User: The target is a DUF2267 domain-containing protein from a Patescibacteria bacterium.

Target sequence: MSTSGTPLEKIIDALELDQLPADEQEEIMSDIGALIFQSTMMNLMQVMDPETKEEFGKMVESDASEDEVSAFISSRVPNSDTIVQSTIDEMVDDILAVTGPVAA

Starting nanobody, numbered sequentially like the target: EVQLLESGGGLVQPGGSLRLSCAASGRIFSIIRMAWFRQAPGKERELVSEIGLGGSTNYADSVKGRFTISRDNSKNTLYLQMNSLKPEDTAVYYCNAIPLSPDGLGEYWGQGTLVTVSS

Expert: All structures and outcomes here come from computational prediction, and none has been confirmed by experiment.

User: What do L53K, P102S and E107D do to the nanobody?

Expert: L53 rests on target D81 and V84, P102 on F37 and E66, and E107 on L8. Predicted binding is greatly reduced, with no reliable pose. Lost nonpolar contact may contribute, but the three effects cannot be separated.

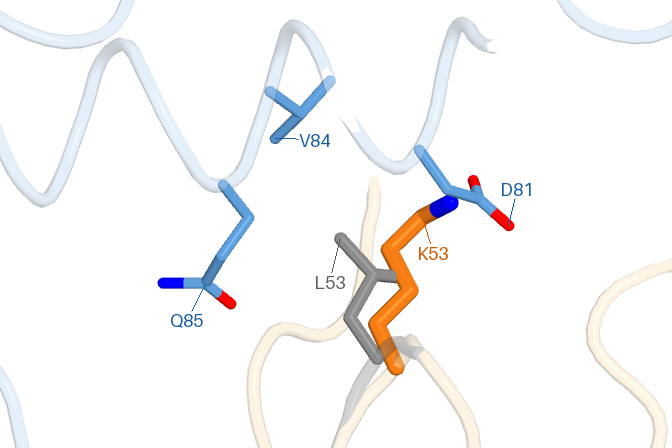
L53K overlaid on the earlier pose near target D81, V84 and Q85, with the old side chain gray, the new one orange and target residues blue. Dashes in these pictures mark polar contacts in a single prediction; the text counts only contacts that most of the models share.

User: What about F29V, R33Y and E107K?

Expert: F29 in CDR1 sits among target F37, M41, L44, V69, S70 and I73, while R33 touches T6 and E107 touches L8. This variant has sharply reduced predicted binding and no dependable placement. Valine may be too small for the hydrophobic pocket around the ring.

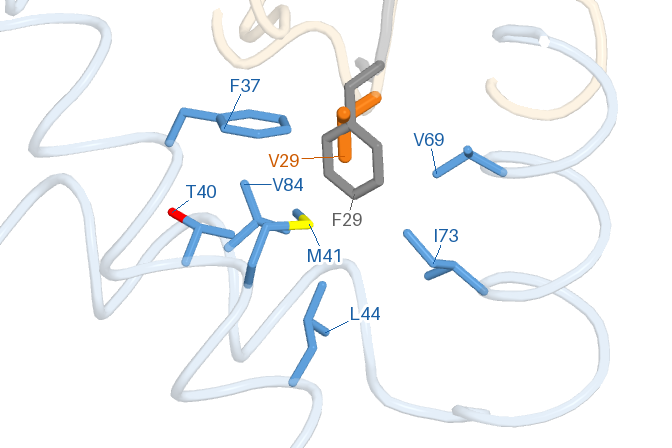
F29V among target F37, M41, V69 and I73.

User: And F29L with L53W and S101R?

Expert: F29 fills that pocket, L53 lies on target D81 and V84, and S101 grazes F37. Predicted binding is heavily reduced. No clear pose emerges; a smaller pocket residue and two bulkier side chains are all possible causes.

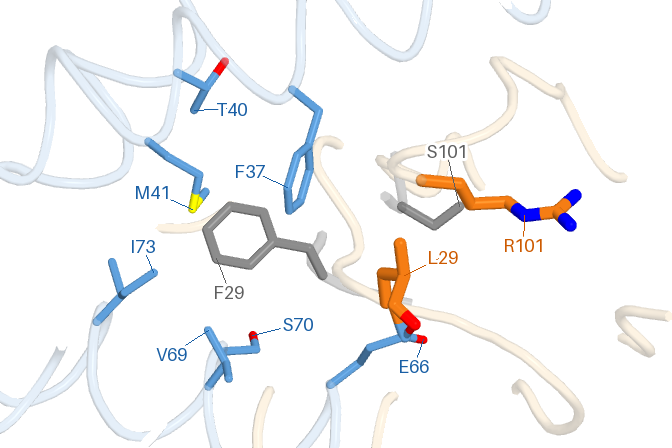
F29L and S101R near target F37, M41 and E66.

User: What happens with G54V, P102R and L105F?

Expert: G54 has no lasting contact, P102 lies against target F37 and E66, and L105 brushes M29, G33 and I36. Predicted binding is improved, making this the baseline. V54 reaches target D81, and F105 packs against L8, G33 and I36. R102 keeps proline's contacts, adding a salt bridge to E66 and hydrogen bonds involving A64 and E66. Charge pairing and fuller packing probably share the credit.

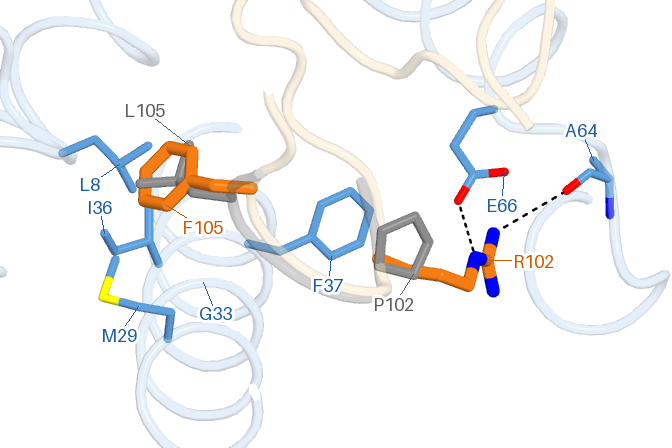
P102R and L105F with target L8, I36, F37, A64 and E66.

User: How do S30R and S101T fare?

Expert: The binder's S30 skims target V84, and S101 contacts E66. Together the changes leave predicted binding greatly reduced. The model cannot settle on a pose, so contacts offer no explanation.

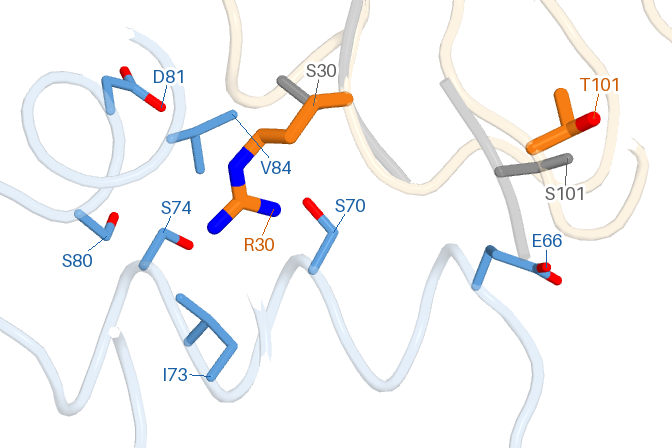
S30R and S101T overlaid on the earlier pose near target E66, D81 and V84.

User: What about G26R and R27K?

Expert: G26 is just within reach of target D67, and R27 forms a salt bridge with E66. Predicted binding is strongly reduced, without a trustworthy pose. Lysine keeps the charge but may not reproduce arginine's geometry, and losing glycine could strain the loop.

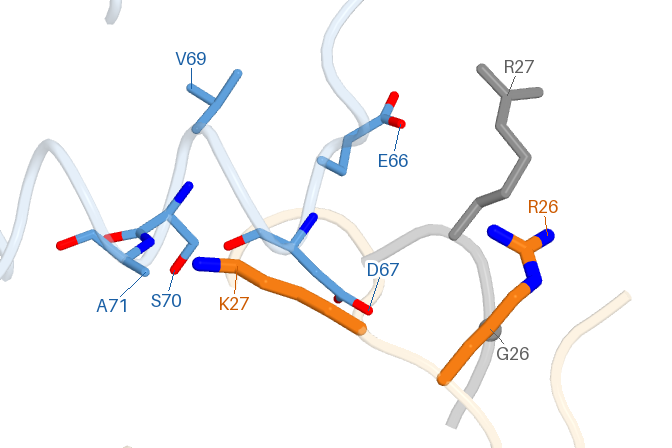
G26R and R27K overlaid on the earlier pose beside target E66 and D67.

User: And R27K paired with I28P?

Expert: R27 pairs with target E66, while I28 grazes E66 and D67. Again predicted binding is much reduced and the placement uncertain. The shared R27K is a suspect, though proline could also distort CDR1.

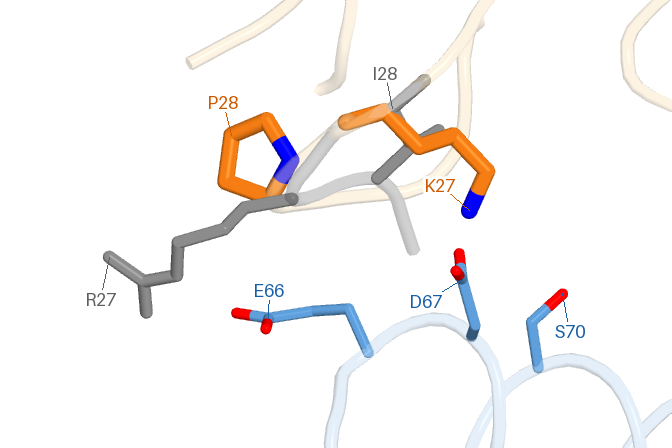
R27K and I28P overlaid on the earlier pose by target E66, D67 and S70.

User: What do I28K and V54Y do?

Expert: I28 lightly touches target E66 and D67, and V54 leans on D81. The result is greatly reduced predicted binding, with no convincing pose. Tyrosine might crowd the helix carrying D81, but that is a guess.

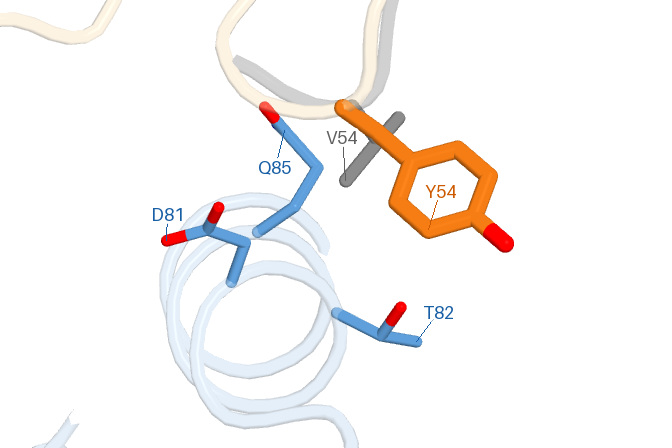
V54Y overlaid on the earlier pose near target D81, T82 and Q85.

User: How about R33D and P99V?

Expert: R33 touches target T6, and P99 makes no regular contact. With improved predicted binding, this variant becomes the baseline. D33 still touches T6 and V99 stays off the target, so the contacts do not explain the gain.

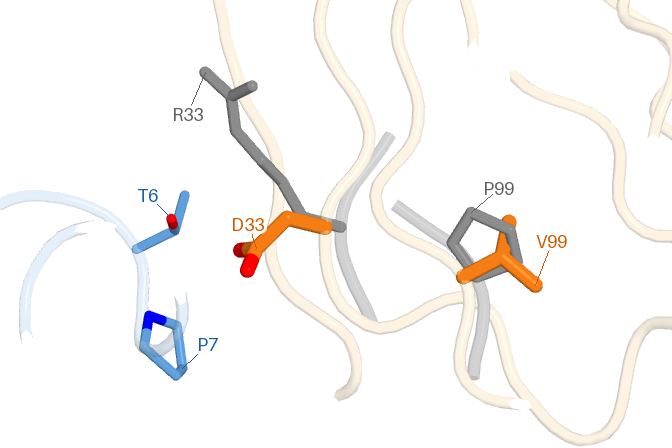
R33D and P99V near target T6 and P7.

User: What comes of F29L, L53V and R102S?

Expert: F29 occupies its pocket, L53 covers target D81, V84 and Q85, and R102 now forms its salt bridge with D63. Predicted binding is reduced. L29 keeps its backbone hydrogen bond to S70 but packs only against F37 and M41, and V53 loses V84. S102 hydrogen-bonds to E66 but gives up D63 and A64. The smaller side chains probably leave the site underfilled.

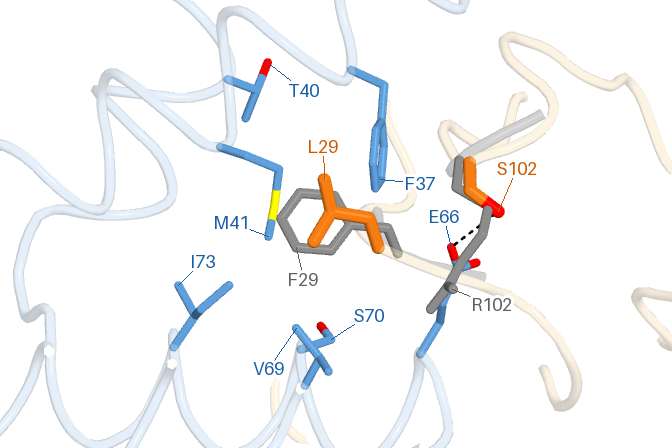
F29L and R102S with target F37, M41, E66 and V69.

User: And I32V with L53F?

Expert: The binder's I32 contacts target P7 and I88, and L53 spans D81, V84 and Q85. Predicted binding is severely reduced, and no reliable pose remains. Both changes stay hydrophobic, suggesting that shape matters here too.

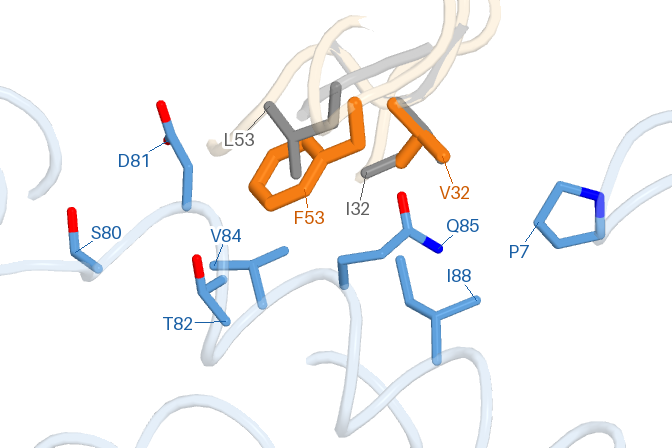
I32V and L53F overlaid on the earlier pose near target P7, D81, V84 and I88.

User: What about R102L and D103L?

Expert: R102 engages target F37, D63, A64 and E66, while D103 skims target S30. Predicted binding is greatly reduced, with the pose unresolved. Leucine cannot form a salt bridge, which likely matters beside this acidic patch.

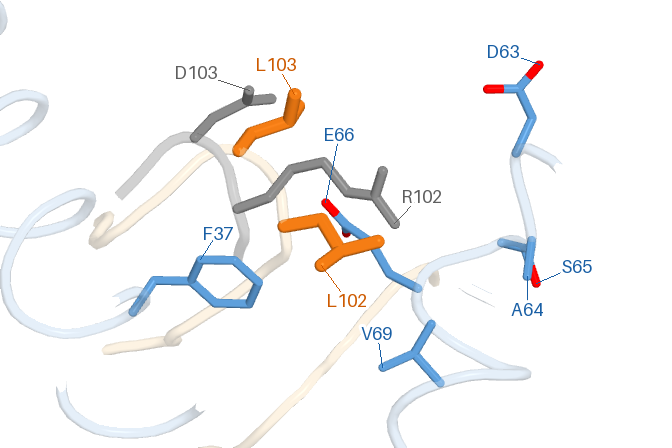
R102L and D103L near target F37, D63, A64 and E66.

User: How do G26A and L53T compare?

Expert: G26 brushes target D67, and L53 rests on D81, V84 and Q85. This pair shows much reduced predicted binding. The pose shifts: A26 has no lasting contact, and F29 loses target V69. T53 hydrogen-bonds to Q85 and the D81 backbone, which may be a poor trade for leucine's packing on V84.

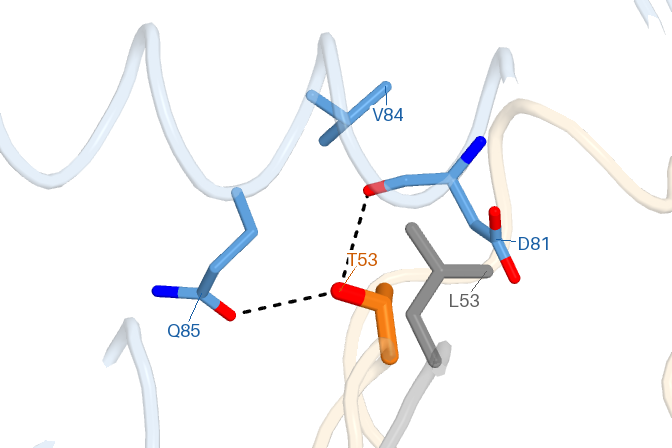
L53T beside target D81, V84 and Q85.

User: What happens with S30R and F105Y?

Expert: The binder's S30 grazes target V84, and F105 sits against L8 and I36. Predicted binding is improved, and both changes enter the baseline. R30 forms a salt bridge with target D81, hydrogen-bonds to S70, S74 and S80, and packs against V84. Y105 adds I88. Arginine's reach plausibly suits this polar cluster, although S30R fared badly alongside S101T on an earlier baseline.

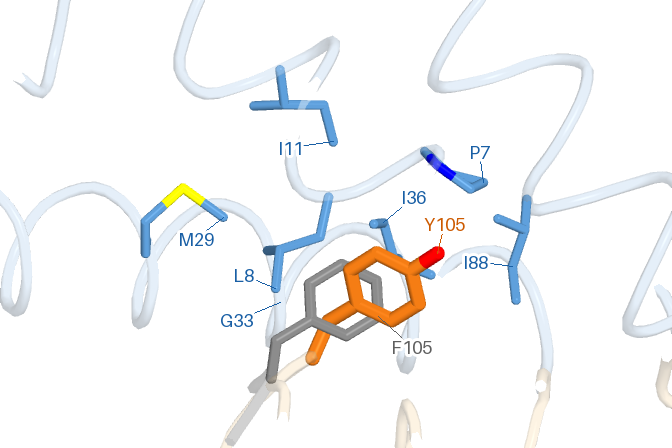
F105Y among target L8, I11, I36 and I88.

User: And I28H with R30T?

Expert: I28 lightly contacts target E66, D67 and S70, while R30 links the three serines and D81. Predicted binding is sharply reduced. The binder adopts a different pose, with T30 on target V69 and H28 lacking a regular partner. Threonine is presumably too short to maintain arginine's network, and it lacks the charge.

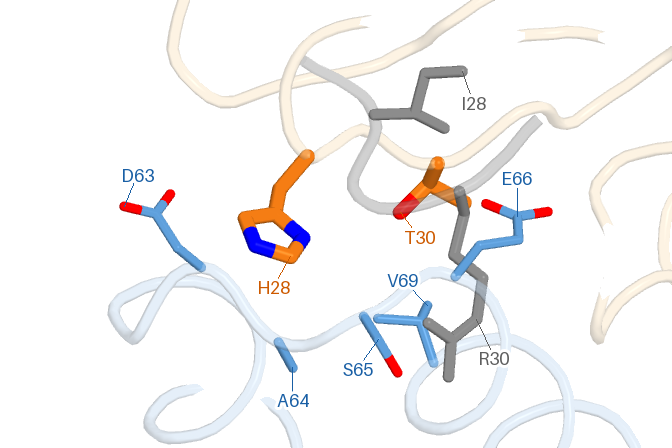
I28H and R30T near target D63, E66 and V69, with the old binder overlaid on the new pose.

User: What do S101T and G104Y do?

Expert: S101 skims target F37 and E66, and G104 skims G33 and A34. Here predicted binding is improved, giving a new baseline. Y104 lies against target E26, M29 and S30, and its neighbor Y105 gains I11 and M29. T101 makes only glancing contact, so the added aromatic surface is the likelier cause, though neither change is isolated.

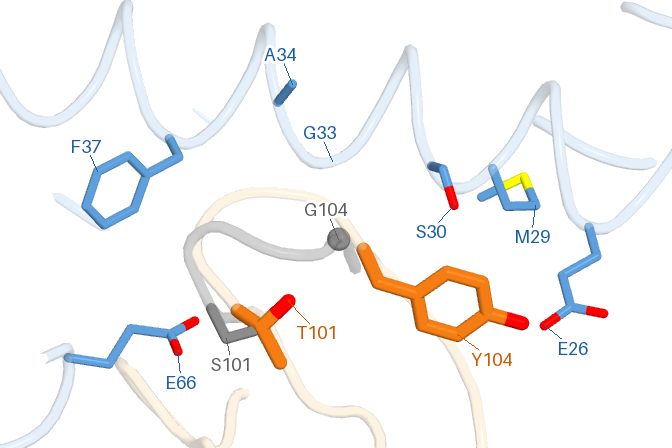
S101T and G104Y with target E26, M29, S30 and F37.

User: How about L53F and D103P?

Expert: L53 contacts target D81 and V84, and the D103 backbone hydrogen-bonds to target S30. Predicted binding is greatly reduced. F53 loses V84, and P103 loses the hydrogen bond, while binder F29 slips off target F37 and T40. The ring may fit poorly, and proline, which has no backbone NH, may reshape CDR3.

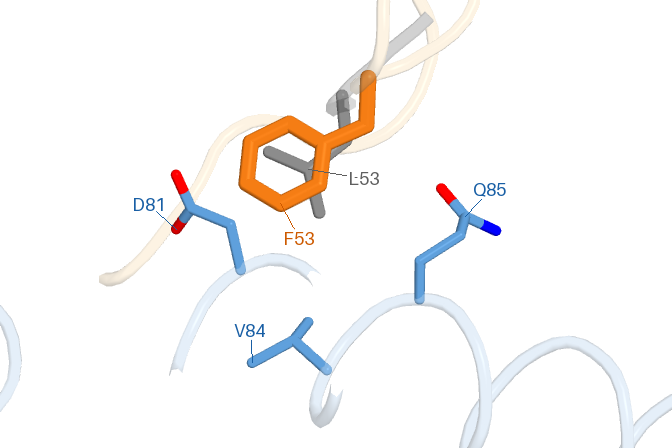
L53F next to target D81, V84 and Q85.

User: And R102N, Y104W and Y105E?

Expert: R102 holds the acidic patch, Y104 covers target E26, M29 and S30, and Y105 contacts L8, I11, M29, I36 and I88. The variant's predicted binding is heavily reduced, with no credible pose. Removing a salt bridge and placing a charge against hydrophobic residues are both plausible reasons.

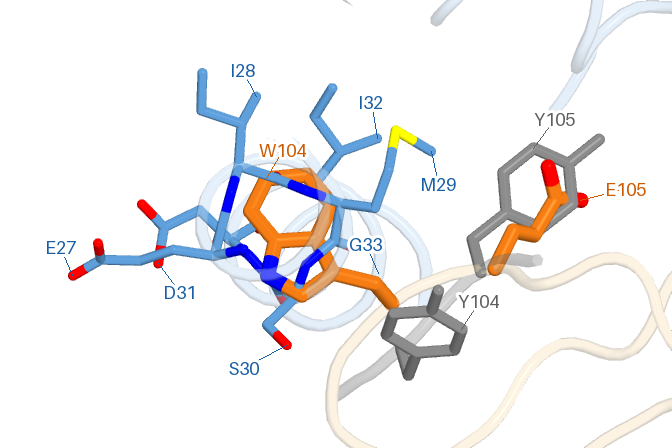
Y104W and Y105E overlaid on the earlier pose near target M29, S30 and G33.

User: Which design is best overall?

Expert: It is the one carrying S30R, R33D, G54V, P99V, S101T, P102R, G104Y and L105Y. Its predicted binding is greatly improved over the start, and its interface is modelled with confidence.

Final sequence: EVQLLESGGGLVQPGGSLRLSCAASGRIFRIIDMAWFRQAPGKERELVSEIGLVGSTNYADSVKGRFTISRDNSKNTLYLQMNSLKPEDTAVYYCNAIVLTRDYYGEYWGQGTLVTVSS

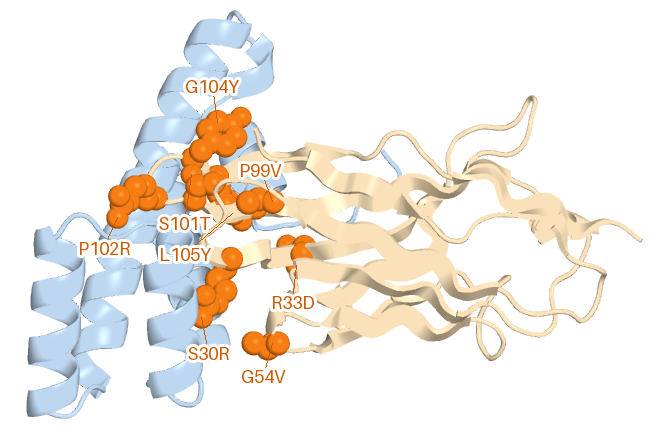
The final complex, with the target pale blue, the binder pale orange and changed side chains as orange spheres.

User: What does this target want from a binder?

Expert: The predictions favor aromatic rings on its hydrophobic surfaces: binder F29 among target F37, M41 and V69, Y105 against L8, I11, I36 and I88, and Y104 beside M29. They favor arginines at the acidic edges, with binder R27 facing target E66, R30 facing D81 and the nearby serines, and R102 facing D63. Aliphatic side chains complete the fit, with binder I32 on target I88 and L53 on V84.

They disfavor shrinking F29, replacing those arginines, exchanging L53 for smaller, polar or aromatic residues, and putting an acidic residue at binder position 105. Every variant combines changes, so these preferences for individual positions remain inferences.